The target is a methyltransferase domain-containing protein from Paramecium.

Target sequence: MNQFQSIREGYEQIGHEQYYQEYGSNYKNPHEDKIKQALLMGLAKWKPKLIKVLDLACGSGEITLILKSLGVKNIVAIDPYTMEAFKKRTGEECLPISFEQIADGQIGDHEYSLIICSYAMHLADDSLLPGLCMQLAMISKHMIILSPHKRPVIKWGWNQVDEIIKDKTHARFYTSTYL

Starting binder sequence: MEYDELLEKMEEELKGMDLEELRKARRELIKFAAPFESKPKSSEDEEERKFLRSLARLILKAIREKKQ

Modelled complex:
């Protein structure tokens, strides 16, 4: 069973209706502000290379837009459910690839300097995490996970270097054990 | 066979693989290696973990070379 899809179903039911009714294409919601602040603090502190960045579980494109505002030119975005919203908000295309497909090896062999995953991985089923994390560790030197809690605990393929907590948003920085 | 000797043998085998074979080897290595990343530390498990990480790096190097 696809555990990432189960998590996304909950968000889609509540998020789709409320998001499109209240916020429209360009309206900013309060959660995006604290996510942006935590990410910018982490990028300023850790200074990872931004040569090629993966926006994993990109949603409607909040992280991609932040990266574009910083001048990052080489961004790949992945989300299995939000392609239309992503295109509308960012003007870009995202790849429709799920966490389950990544864990099965369907992410390819491109190498990234940084993966950013915002408010998605903490919802993944624990059984999915080993395969997912190992696959990601083979394609990127660094990863940032943004989460409202201490979960997920990443034990496979990654060493946690640091954590920043800003307004209950956790930003955790990892280095691959493989690259 | 010692891990160093086995890595040398595997490196020779990897040189003979095309990109599709190397990608398969990476997928198989990940499936095999994942349990060792979560096991309690022991000297035996740590040596196996080091071996699997070294093999993974050889596979990644081979993939990079085939893509050039």
């Amino acid at each position: 069973m696809n555990q990432f899809q189960s998590i996304r179903e909950g968000y889609e039911q509540i998020g789709h209706e409320q998001y499109y009714q209240e916020y429209g294409s360009n309206y900013k919601n309060p959660h995006e502000d604290k996510i942006k602040q935590a990410l910018l603090m982490g990028l300023a502190k850790w200074k990872p290379k931004l040569i090629k960045v993966l926006d994993l579980a990109c949603g409607s494109g909040e992280i991609t837009l932040i990266l574009k505002s910083l001048g990052v030119k080489n961004i790949v975005a992945i989300d299995p459910y939000t392609m239309e919203a992503f295109k509308k908000r960012t003007g870009e295309e995202c790849l429709p690839i799920s966490f389950e497909q990544i864990a099965d090896g369907q992410i390819g062999d491109h190498e990234y300097s940084l993966i950013i995953c915002s408010y998605a991985m903490h919802l993944a089923d624990d059984s999915l995490l080993p395969g997912l994390c190992m696959q990601l560790a083979m394609i990127s030197k660094h990863m940032i996970i943004l989460s409202p809690h201490k979960r997920p605990v990443i034990k496979w393929g990654w060493n946690q270097v640091d954590e920043i907590i800003k307004d209950k948003t956790h930003a955790r920085f990892y280095t691959s054990t493989y690259l | 066979m010692e891990y160093d000797e086995l890595l040398e043998k595997m490196e020779e085998e990897l040189k003979g693989m095309d990109l599709e074979e190397l990608r398969k080897a990476r997928r198989e290595l990940i499936k095999f290696a994942a349990p060792f990343e979560s096991k309690p530390k022991s000297s035996e498990d740590e040596e196996e973990r080091k071996f699997l990480r070294s093999l993974a790096r050889l596979i990644l190097k081979a993939i990079r070379e085939k893509k050039q």

All structures and changes in binding described here are computed predictions for each mutant, not measurements.

The first mutant changes R to N at position 23, I to R at position 30 and L to V at position 52. In the starting binder, R23 forms a salt bridge with the target's D109, I30 rests against its M134, Q135 and M138, and L52 grazes its Y178. Predicted binding drops sharply, and the mutant has no reliable docked structure. A long, charged arginine may fit poorly against the methionines, though three simultaneous edits leave the cause open.

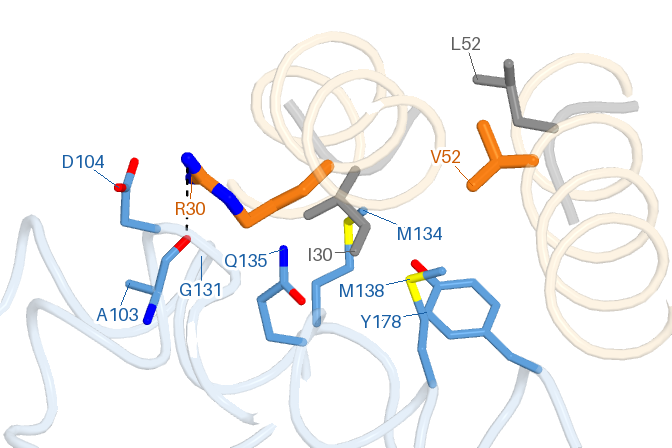
I to R at position 30 and L to V at position 52 near the target's M134, Q135, M138 and Y178, with old side chains gray, new ones orange and target residues blue. Only one of the repeated predictions is pictured each time, with dashes for its possible hydrogen bonds; only those that persist from model to model count as bonds in the text.

The starting design remains the incumbent, the best so far. The next mutant changes R to H at position 57 and L to F at position 60, both in helix 3. R57 hydrogen-bonds to the target's backbone at T177 and Y178, while L60 contacts its M138. The swap is expected to leave a much weaker binder, and its placement is uncertain. Histidine may fall short of the backbone, or the phenylalanine ring may crowd the site.

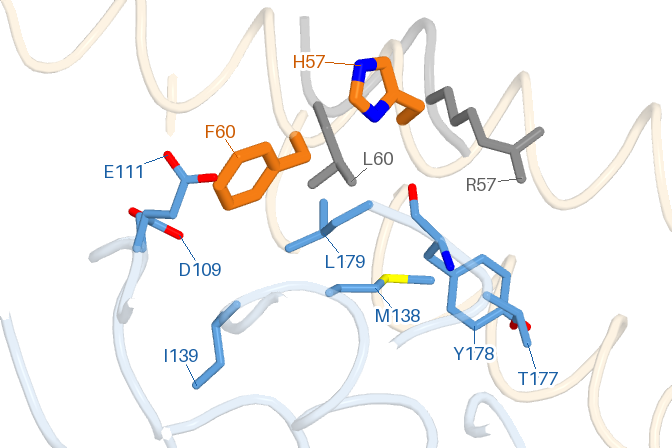
R to H at position 57 and L to F at position 60, with the target's M138, T177, Y178 and L179.

A single edit follows, E to M at position 37 in helix 2. The glutamate lies against the target's M134 and W156 and hydrogen-bonds to its Y178. The mutant's predicted affinity decreases, and no dependable pose emerges. Methionine suits nonpolar neighbors but is a poor hydrogen-bond acceptor, so losing the link to the tyrosine may be the cost.

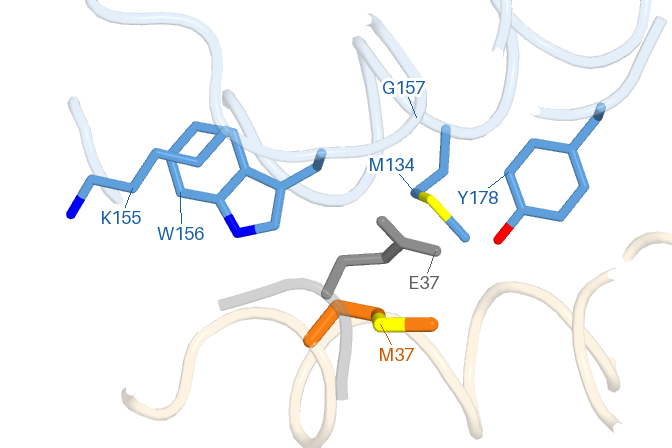
E to M at position 37, overlaid on the incumbent's pose beside the target's M134, W156 and Y178.

Next come R to Y at position 53 and R to N at position 64. R53 lies along the target's T177 and Y178, and R64 forms a salt bridge with its E111. Modelled binding deteriorates greatly, leaving the binder without a clear placement. A rigid ring may fit less well than the flexible arginine at 53, but the two edits are not separated.

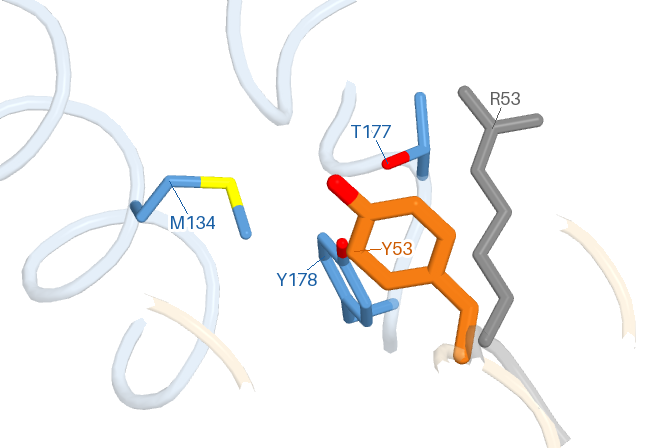
R to Y at position 53, overlaid on the incumbent's pose beside the target's M134, T177 and Y178.

The edit A to S at position 56 replaces a methyl group tucked against the target's M138 and Y178. Relative to the incumbent, the predicted interaction is weaker, and the pose is unresolved. A hydroxyl in a sheltered spot generally needs a hydrogen-bond partner, and in this background it may not find one.

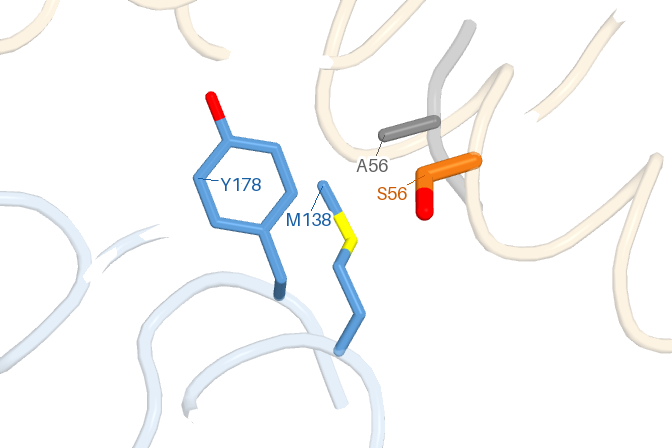
A to S at position 56, with the target's M138 and Y178.

Another mutant combines I to A at position 30, E to A at position 47 and K to R at position 67. I30 contacts the target's M134, Q135 and M138, E47 has no lasting contact, and K67 pairs with the target's D109. Introducing these edits greatly raises predicted affinity, and all three pass into a new incumbent.

A30 still touches both methionines, and A47 stays off the interface. R67 gives up the salt bridge but hydrogen-bonds to the target's H110 and the backbone of its D109. The binder's R26 and R27 gain contacts with the target's I107 and D104, respectively. A smaller residue at 30 may let helix 2 settle closer, and arginine offers more hydrogen-bond donors than lysine, but no edit can be credited alone.

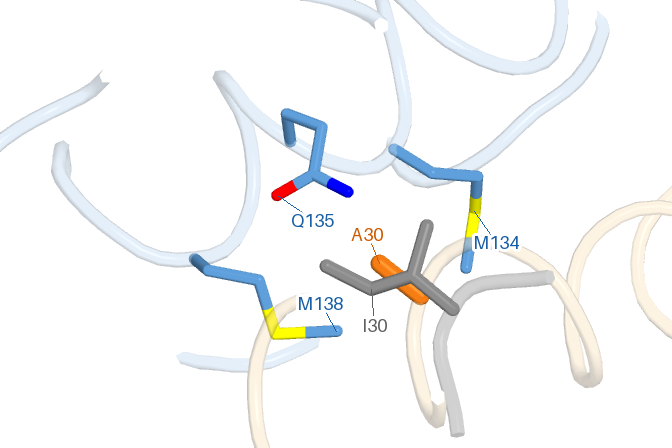
I to A at position 30, with the target's M134, Q135 and M138.

The next edits are K to R at position 31, A to E at position 33 and I to L at position 63. K31 forms a salt bridge with the target's D104, A33 skims its M134 and Y178, and I63 brushes its D109. Computed binding falls steeply. Yet R31 keeps the bridge and adds a backbone hydrogen bond, and E33 contacts M134 and hydrogen-bonds to Y178, while L63 loses touch with the target. Partly burying a charge at 33 could be costly, but the contacts do not explain so large a loss.

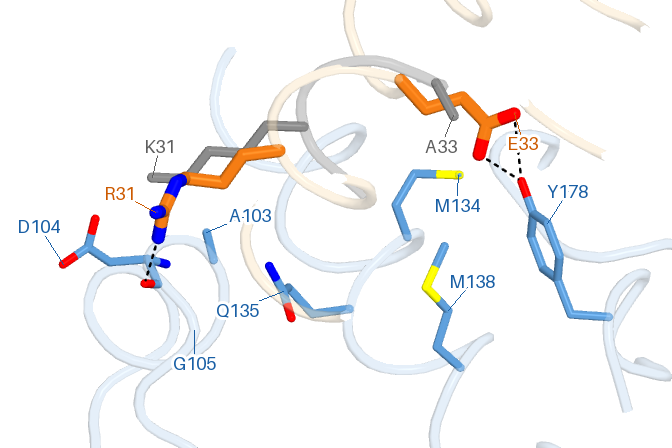
K to R at position 31 and A to E at position 33, with the target's D104, M134 and Y178.

Two arginines are then edited, R to S at position 26 and R to T at position 53. R26 contacts the target's I107 and M138 and hydrogen-bonds to the backbone of its G108, while R53 lies against its Y178. The result is expected to be a far weaker binder, with no trustworthy pose. Both replacements are short and probably cannot reach these partners, though either might account for the loss.

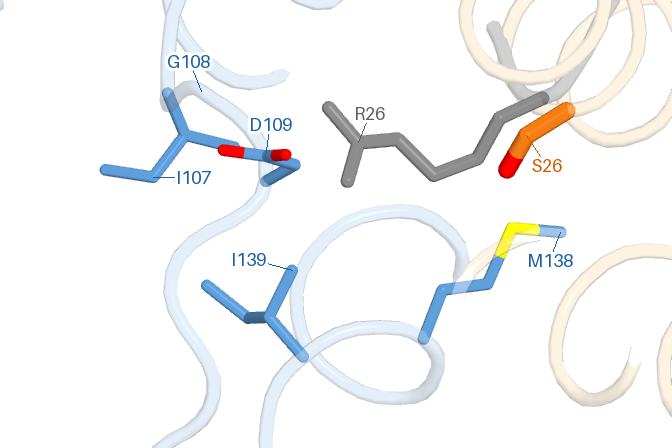
R to S at position 26, with the target's I107, G108 and M138.

The edit R to K at position 27 concerns a side chain resting on the target's D104 and G105. The mutant's predicted affinity is maintained, and the incumbent stays. K27 preserves those contacts and adds a salt bridge and a backbone hydrogen bond with D104. Either long, positive side chain seems to serve here, and extra polar contacts need not bring a gain.

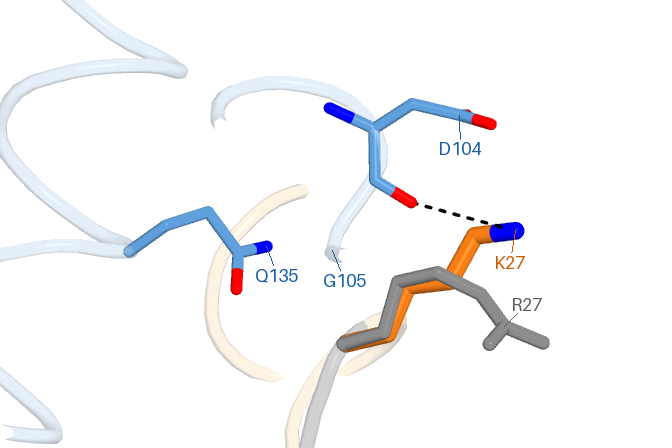
R to K at position 27, with the target's D104, G105 and Q135.

The edit R to I at position 49 alters a helix 3 residue with no persistent target contact. Modelled binding remains comparable, so the edit is not kept. I49 also stays clear of the target, which probably explains the tolerance. Elsewhere, the binder's R26 trades the target's I107 and G108 for a salt bridge with E111, with no evident net effect.

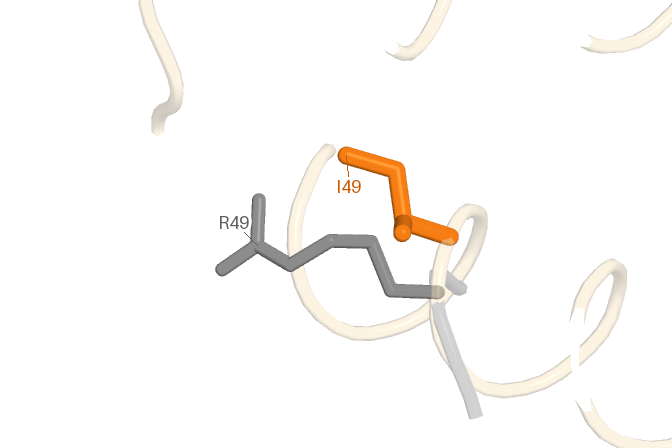
R to I at position 49, with no target residue near enough to draw.

The next edit is E to R at position 37, where the glutamate still touches the target's M134 and W156 and hydrogen-bonds to its Y178. The predicted interaction is weaker than the incumbent's. R37 loses these contacts and lies against the target's K155, placing two positive charges together. Repulsion probably contributes, while the missing hydrogen bond to Y178 could explain both this result and the earlier one with methionine.

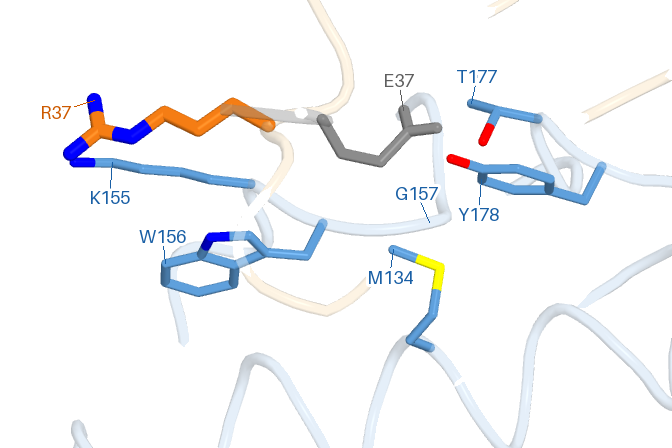
E to R at position 37, with the target's M134, K155, W156 and Y178.

Helix 2 then receives A to I at position 33, A to Q at position 34 and E to Q at position 37. Both alanines lightly touch the target's M134, with A33 also near its Y178 and A34 near its P130 and W156, and E37 supplies the hydrogen bond to Y178. Introducing the edits lowers predicted affinity markedly.

Q37 retains that bond, I33 presses on M134 and Y178, and Q34 meets P130 and M134. In helix 3, however, A56 loses the target's Y178 and L60 loses its M138. The added bulk may displace the binder, although the lost charge at 37 could also matter.

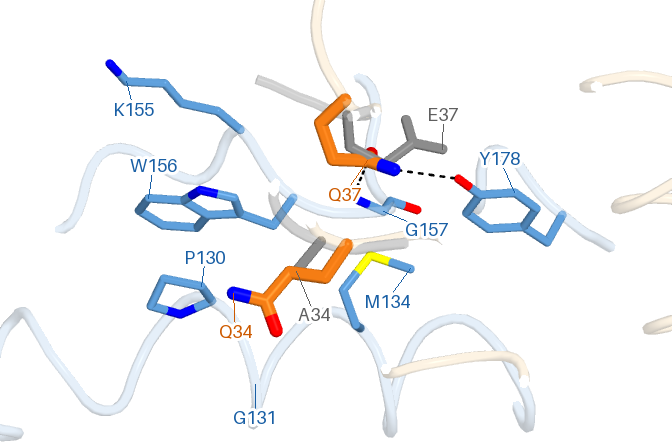
A to Q at position 34 and E to Q at position 37, with the target's P130, M134, W156 and Y178.

The edit A to S at position 56 now returns in the incumbent carrying A30, A47 and R67, where the alanine again contacts the target's M138 and Y178. Predicted binding rises, and this mutant becomes the incumbent. S56 hydrogen-bonds to the backbone of Y178, while the binder's L29 and A33 gain contacts with the target's M138 and Y178, respectively. The intervening edits may have seated the binder so that the hydroxyl finds a partner. The same edit can thus have opposite predicted effects in different backgrounds.

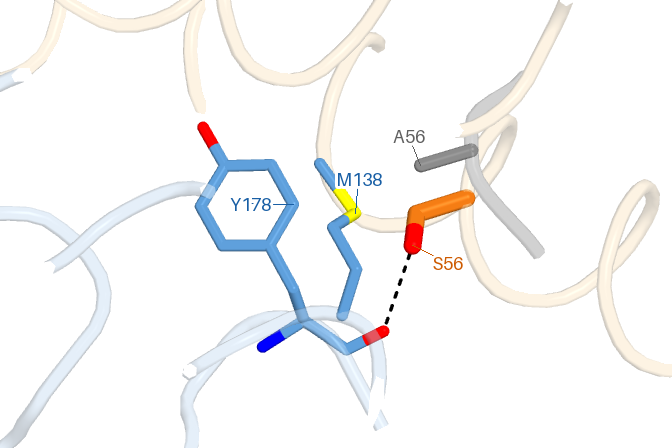
A to S at position 56, with the target's M138 and Y178.

The next mutant changes R to L at position 23 and R to M at position 64, residues that form salt bridges with the target's D109 and E111, respectively. The swap is expected to give a stronger binder, and both edits join the incumbent. L23 still rests against D109, M64 only grazes E111, and the binder's R26 takes up a salt bridge with E111. The original bridges appear dispensable here, perhaps because other basic residues already serve this acidic loop. Which edit helps is unresolved.

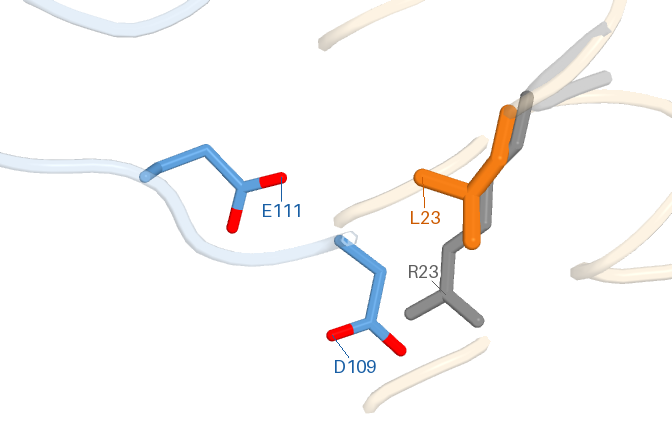
R to L at position 23, with the target's D109 and E111.

The edits M to V at position 1 and E to L at position 48 involve residues with no regular target contact. The mutant's predicted affinity is essentially unchanged, and the incumbent stands. Neither replacement engages the target, which is the likely reason.

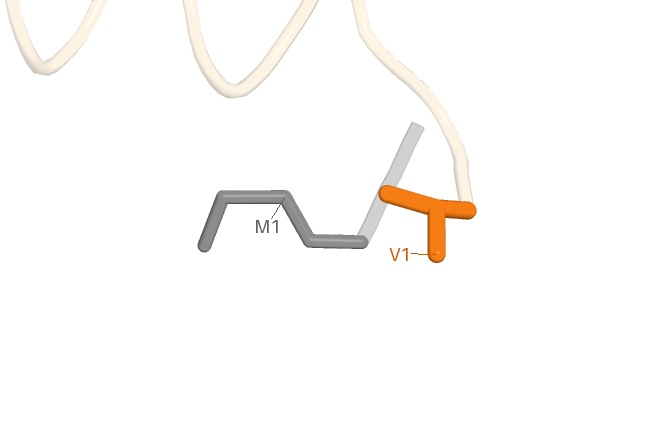
M to V at position 1, with the incumbent overlaid on the mutant's pose and no target residue near enough to draw.

Another mutant changes L to I at position 23, R to Q at position 53 and L to N at position 60. L23 contacts the target's D109, R53 its T177 and Y178, and L60 its E111 and L179. Modelled binding stays comparable, and the edits are not retained. I23 and Q53 keep the same partners, while N60 touches L179 and hydrogen-bonds to the target's backbone at M138. Unless the effects cancel, position 53 may need reach and flexibility more than charge, and position 60 can accept a polar residue of similar size.

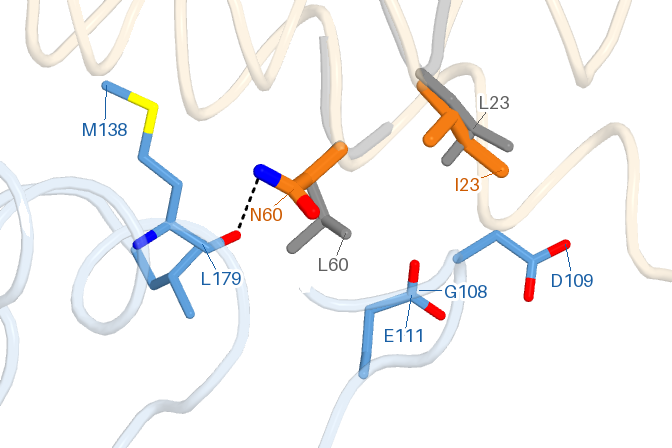
L to I at position 23 and L to N at position 60, with the target's D109, E111, M138 and L179.

The best design overall carries L23, A30, A47, S56, M64 and R67. It has a confidently modelled interface and is predicted to bind far better than the starting design.

Final binder sequence: MEYDELLEKMEEELKGMDLEELLKARRELAKFAAPFESKPKSSEDEAERKFLRSLSRLILKAIMEKRQ

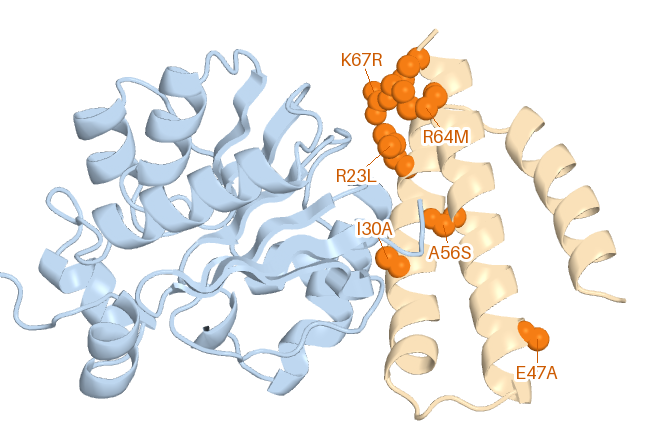
The final complex, with the target pale blue, the binder pale orange and side chains that differ from the start as orange spheres.

The predictions favor a binder that lays helices 2 and 3 across the target's M134, M138 and Y178, with small residues at the center: alanine at binder positions 30, 33 and 34, and serine at 56 where it can reach the backbone of Y178. Around them, they favor glutamate at 37 to hydrogen-bond with Y178, a long, flexible side chain at 53, arginine at 57 for the target's backbone at T177 and L179, and a medium-sized residue at 60.

On the target's acidic side, the favored design uses R26 and R67 at E111 and K31 at D104, with arginine or lysine at 27 and uncharged residues at 23 and 64. The predictions disfavor methionine at 37, or a positive charge there beside the target's K155. They also argue against bulky residues at 30, 33, 34 and 60 and short ones at 26 and 53, though these warnings rest on combined edits.